# Mutating a nanobody against Ribonuclease HII

A valine on a β-strand of Ribonuclease HII from Chloroflexota offers a binder both a greasy side chain and a backbone available for hydrogen bonding. Nearby helices add a mix of hydrophobic and charged residues to the site.

Target sequence: MPFRFDGSQQYSCEHGFRLLPKTARVLPDFSIETEIANGSNLLVAGVDEVGRGTLAGPVVAAAAILPGPVPTEYKELVNDSKLLSAAQREKAFAWLIDWCVGYGVGACTSDEIDSMGIVPATRQAMSRAIAELEPPPDHLLIDAVELGAVAIPQTSMIRADSRSQSAAAASIIAKVTRDKLMVSVFDVEYPGYGFAAHKGYGTAGHISALKKLGASPIHRHSFKPVAVVLGTSD

Starting nanobody: QVQLVESGGGLVQPGGSLRLSCVDSRSISDILASNWYRQAPGKERELVAALTPSGRTSYADSVKGRFTISRDNAKNTVYLQMRDLKPEDTAVYYCNLFLFGGSIQFPWGQGTQVTVSS

All structures and binding outcomes here were predicted by computer, with nothing measured. Numbering is sequential along each chain and follows no antibody scheme. Each trial began from the current lead, the best design up to that point. Mutations are always in the nanobody, whose binding loops are CDR1, CDR2 and CDR3, and target residues are labelled as such.

## Trial 1: G102P

G102P in CDR3 left the prediction about level and was not kept. Proline preserved glycine's backbone hydrogen bond to target A107 and added packing against target R128, while neighbouring S103 lost its hydrogen bond to target E132. The gains and losses may have cancelled.

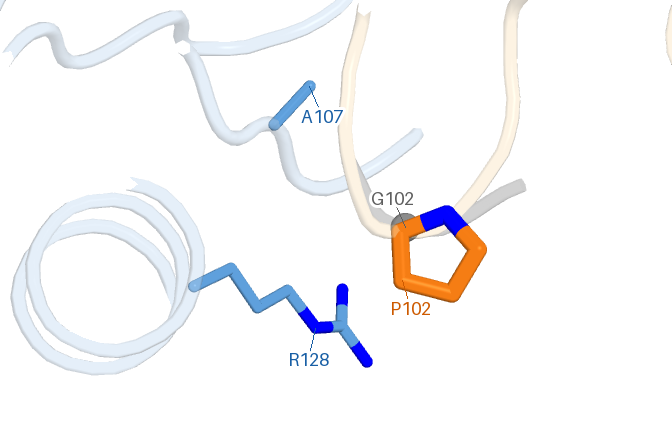
G102P beside target A107 and R128, with the old side chain in gray, the new one in orange and target residues in blue. Only one of the repeated predictions is pictured each time, with dashes for its possible hydrogen bonds; some don't hold up in repeat predictions, and the text doesn't count them.

## Trial 2: S103G + I104L + Q105K + F106M

S103G + I104L + Q105K + F106M was predicted to stabilize the complex and became the current lead. In this stretch of CDR3, G103 gave up serine's hydrogen bond to target E132, but K105 replaced glutamine's hydrogen bond to that glutamate with a salt bridge. L104 retained packing on target V60, V105 and A107 and the backbone bond to V105, though it no longer reached target T177.

Where F106 had rested on target T177, the flexible M106 also reached target F93 and K180. Charge pairing and broader packing are plausible reasons for the gain, but none of the mutations was tested alone.

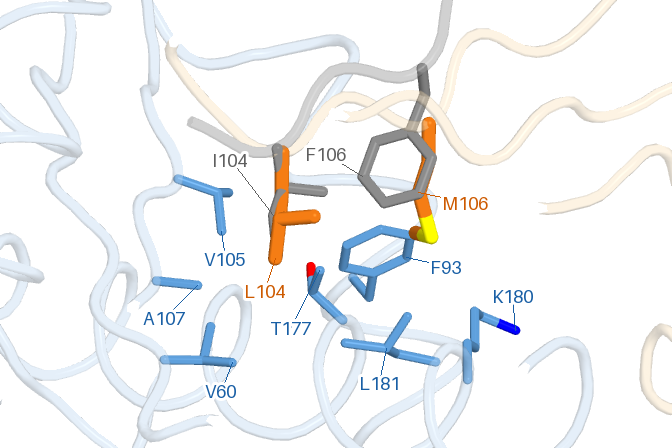
I104L and F106M among target V60, F93, V105, A107, T177 and K180.

## Trial 3: L104K

L104K came out far behind in the prediction. Leucine had nestled against the target's strand residues V60, V105 and A107, whereas the lysine variant could not be placed reliably. Burying a charge in that nonpolar patch was probably too costly.

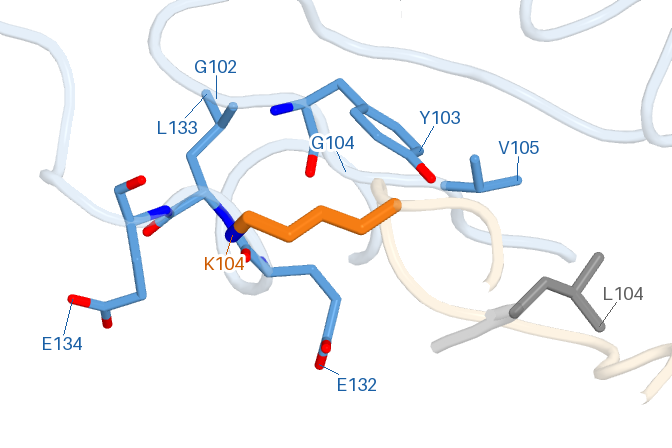
L104K laid onto the earlier pose, near target Y103, G104, V105 and E132.

## Trial 4: T57N + S58D + F98T + L104I

T57N + S58D + F98T + L104I was predicted to destabilize the complex and was dropped. The CDR2 mutations changed little around target V188, and I104 restored a starting residue along with its contact to target T177. In CDR3, F98 had spanned the target's helical residues T177, K180, L181 and V185, but threonine reached only V185. Losing the broad aromatic ring is the likeliest cause, though it was not isolated.

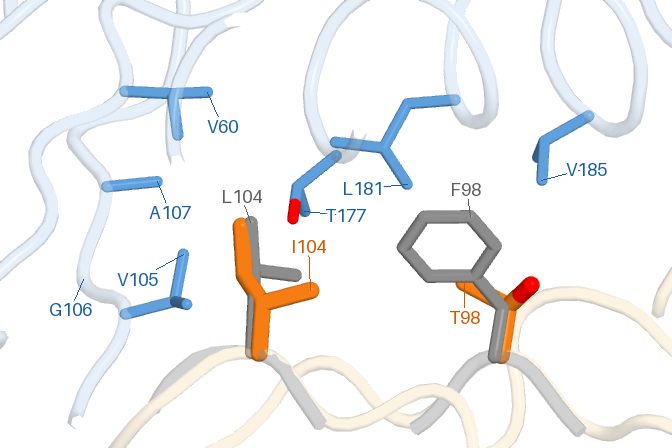
L104I and F98T with target V60, V105, A107, T177, L181 and V185.

## Trial 5: A50V + R56W + F98L + G102L

The prediction put A50V + R56W + F98L + G102L far behind. In the current lead, A50 sat against target S184, R56 hydrogen-bonded to the backbone of target E189, and F98 covered the helical patch. Crowding or the loss of these interactions could be responsible, but the variant gave no dependable structure to check.

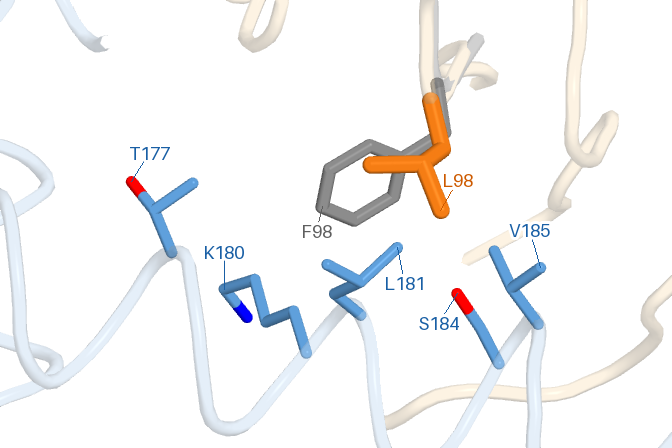
F98L superimposed on the earlier pose, with target T177, K180, L181, S184 and V185.

## Trial 6: T57I + G102N + G103R

T57I + G102N + G103R came out behind in the prediction. I57 and N102 stayed at the fringe of the interface. R103 formed a salt bridge with target E132, which glycine had only grazed, but L104 lost its backbone hydrogen bond to target V105. The new charge pair may have been a poor trade for the loop's alignment with the strand.

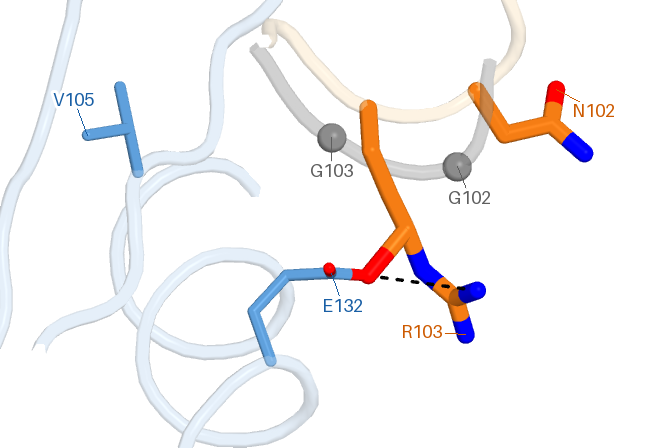
G103R and G102N near target V105 and E132.

## Trial 7: L32I + A33I + T57P + L104K

L32I + A33I + T57P + L104K was predicted to destabilize the complex severely. No trustworthy binding arrangement emerged, so the fate of the CDR1 contact between L32 and target V185 is unknown. L104K had done comparable damage alone and could account for this result, leaving the other mutations hard to judge.

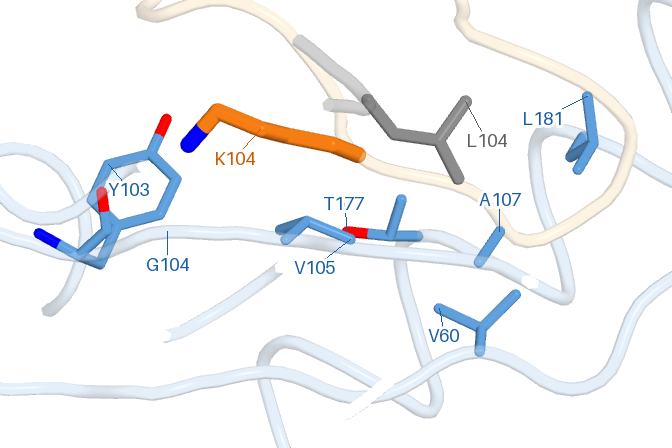
L104K overlaid on the earlier pose, among target V60, V105, A107, T177 and L181.

## Trial 8: G102P

G102P, now beside the mutations from trial 2, made no appreciable difference to the prediction and was set aside. Like glycine, proline only brushed target R128 and E132. The backbone of G103 gained a hydrogen bond to target E132, without evident benefit.

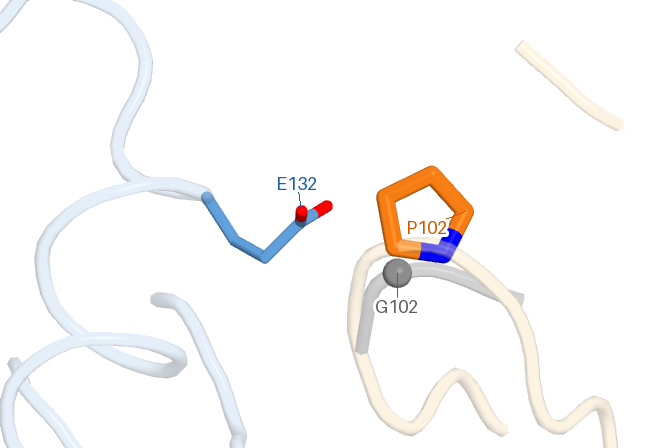
G102P next to target E132.

## Trial 9: L32F + N35T + F98S + K105R

L32F + N35T + F98S + K105R fell far behind in the prediction. The nanobody docked differently, with F32 on target L181 where leucine had met target V185, and T35, S98 and R105 made no lasting contact. Both the aromatic packing at 98 and the salt bridge from 105 to target E132 were gone. Since arginine keeps the positive charge, the lost bridge may reflect the shifted pose.

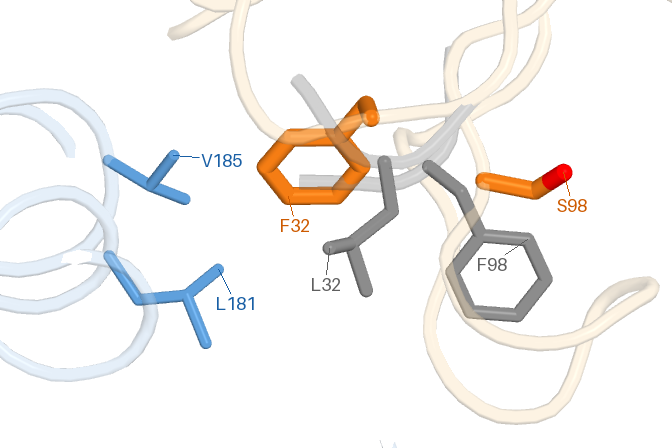
F98S and L32F near target L181 and V185, with the old binder laid onto the new pose.

## Trial 10: L32P + T52L + F100L + G103R

A large destabilization was predicted for L32P + T52L + F100L + G103R, and its position on the target was uncertain. T52 in CDR2 had packed against target V188 and E189 and hydrogen-bonded to the latter, which a leucine side chain cannot do. Proline might also have distorted CDR1, and G103R had already appeared in a losing combination.

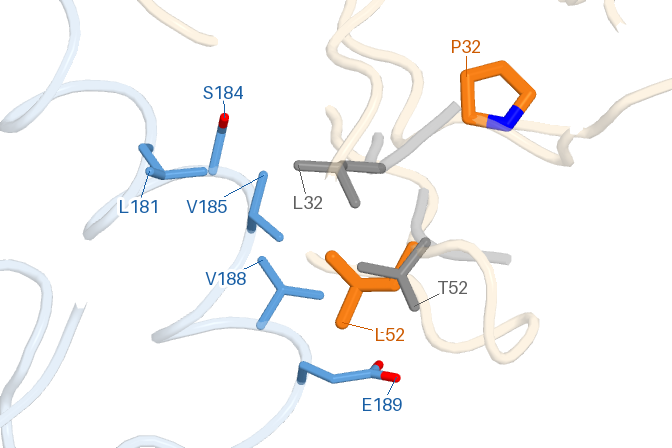
T52L and L32P placed on the earlier pose, with target L181, S184, V185, V188 and E189.

## Trial 11: F100Y

With F100Y the prediction was essentially unchanged, and the current lead stood. Phenylalanine had skimmed target A107, and tyrosine skimmed target R128 instead. This CDR3 position seemed peripheral enough to tolerate a hydroxyl without profiting from it.

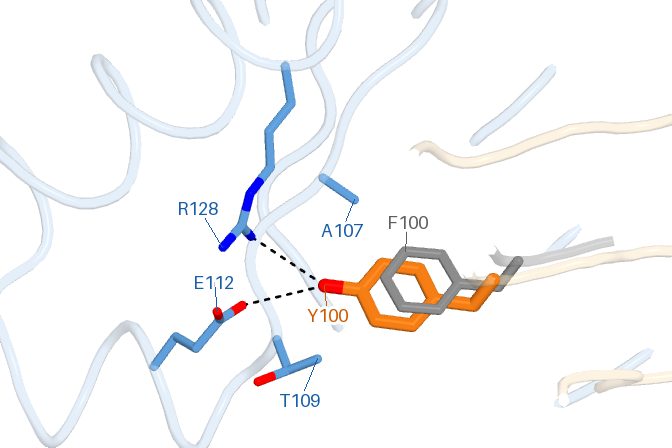
F100Y with target A107, T109, E112 and R128.

## Trial 12: T52V + S58L + L104G

T52V + S58L + L104G came out far behind in the prediction. V52 and L58 both lay against target V188, but valine lacked threonine's hydrogen bond to target E189. G104 lost leucine's strand packing and its backbone bond to target V105. Removing that side chain probably loosened CDR3, although the CDR2 mutations may share the blame.

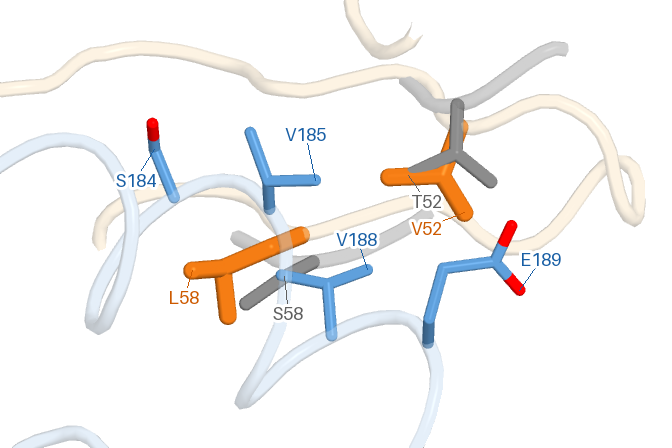
T52V and S58L beside target S184, V185, V188 and E189.

## Trial 13: P53S

P53S in CDR2 came out ahead in the prediction and became the current lead. Neither proline nor serine touched the target consistently, although F100, over in CDR3, regained packing on target A107 and T109. Releasing proline's backbone constraint may have let the nanobody settle, but the local contacts do not explain the gain.

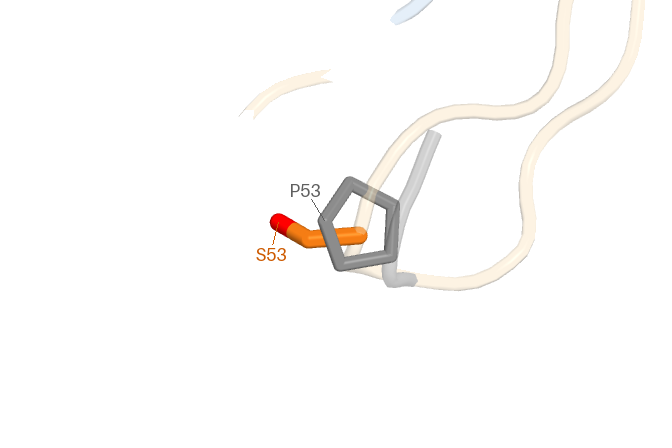
P53S, with no target residue close enough to be drawn.

## Trial 14: L32D + A33V + S54G + F100H

L32D + A33V + S54G + F100H was predicted to destabilize the complex greatly, and no credible docking was found. L32 and A33 had leaned on target V185, an unpromising neighbour for a charged aspartate. Glycine also removed the hydroxyl of S54, which had hydrogen-bonded to target E189. Either could have contributed.

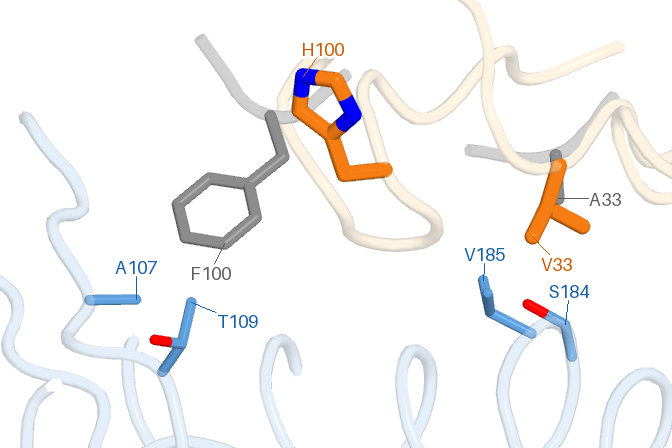
F100H and A33V mapped onto the earlier pose, with target A107, T109, S184 and V185.

## Trial 15: R56M + F98L + G102L + M106D

R56M + F98L + G102L + M106D landed far behind in the prediction, without a reliable pose. Aspartate put a short, charged side chain where methionine had packed against target F93, T177 and K180. As in trial 5, R56 and F98 were also replaced, so several established contacts were at risk together.

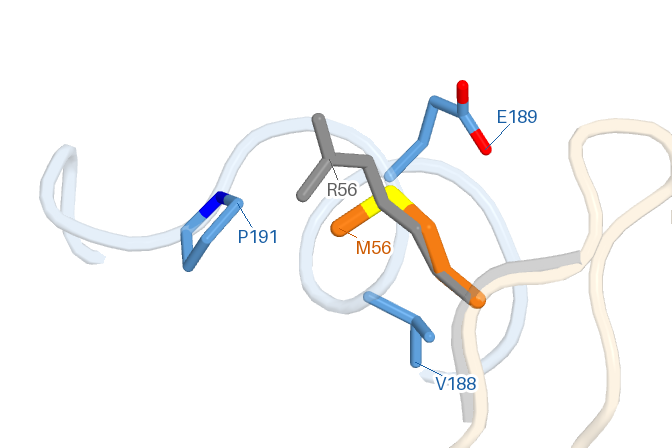
R56M laid onto the earlier pose, near target V188, E189 and P191.

## Trial 16: L99I + F100G + G102P

L99I + F100G + G102P was predicted to stabilize the complex and took over as the current lead. Position 99 still had no steady contact, G100 surrendered the packing on target A107 and T109, and P102 only grazed target R128. These contacts offer no explanation. G102P alone had been neutral in earlier leads, so the combination may have favored a better CDR3 shape.

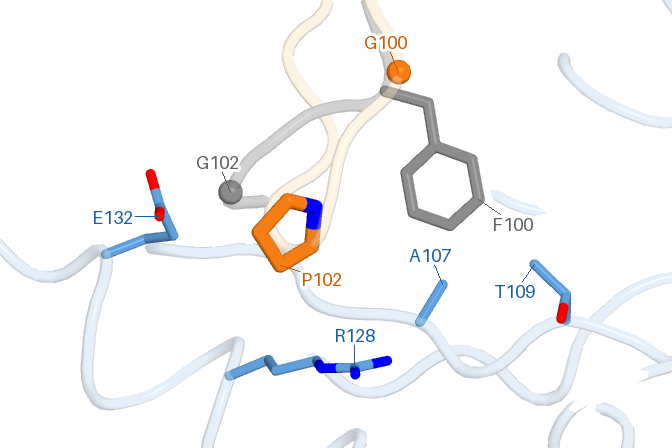
G102P and F100G with target A107, T109, R128 and E132.

## The final design

The best design came from trial 16 and finished far ahead of the start in the prediction, with a confidently modelled interface. It carried P53S + L99I + F100G + G102P + S103G + I104L + Q105K + F106M.

Final sequence: QVQLVESGGGLVQPGGSLRLSCVDSRSISDILASNWYRQAPGKERELVAALTSSGRTSYADSVKGRFTISRDNAKNTVYLQMRDLKPEDTAVYYCNLFIGGPGLKMPWGQGTQVTVSS

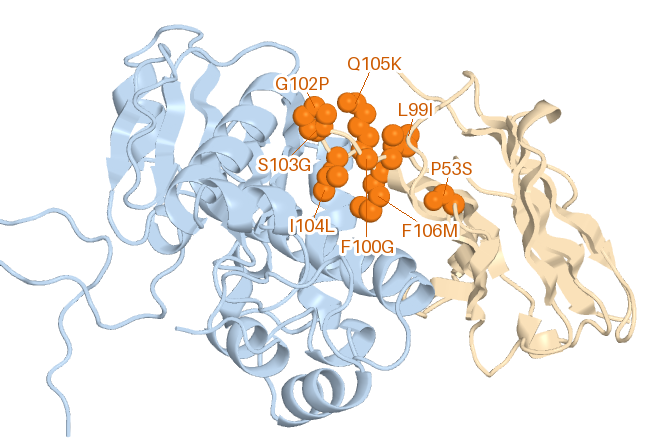
The final complex, with the target in pale blue, the nanobody in pale orange and side chains that differ from the start as orange spheres.

## What this target wants from a binder

The predictions favor a CDR3 that pairs its backbone with target V105 and sets a branched hydrophobic side chain, such as L104, against the strand. Around it, they favor a lysine at 105 for target E132, a flexible nonpolar M106 near target F93 and K180, and an aromatic F98 across the helical patch from target T177 to V185.

Outside CDR3, the favored designs kept a hydrophobic L32 on target V185 and the hydrogen-bond donors T52, S54 and R56 around target E189. Most of these preferences rest on grouped mutations and remain tentative. Gains also came from loop positions with little or no final contact, at 53 and in the group of 99, 100 and 102.

The clearest thing to avoid is lysine at 104. The predictions also disfavored combinations that stripped that side chain, shrank F98, put aspartate at 32 or 106, or removed the donors facing target E189.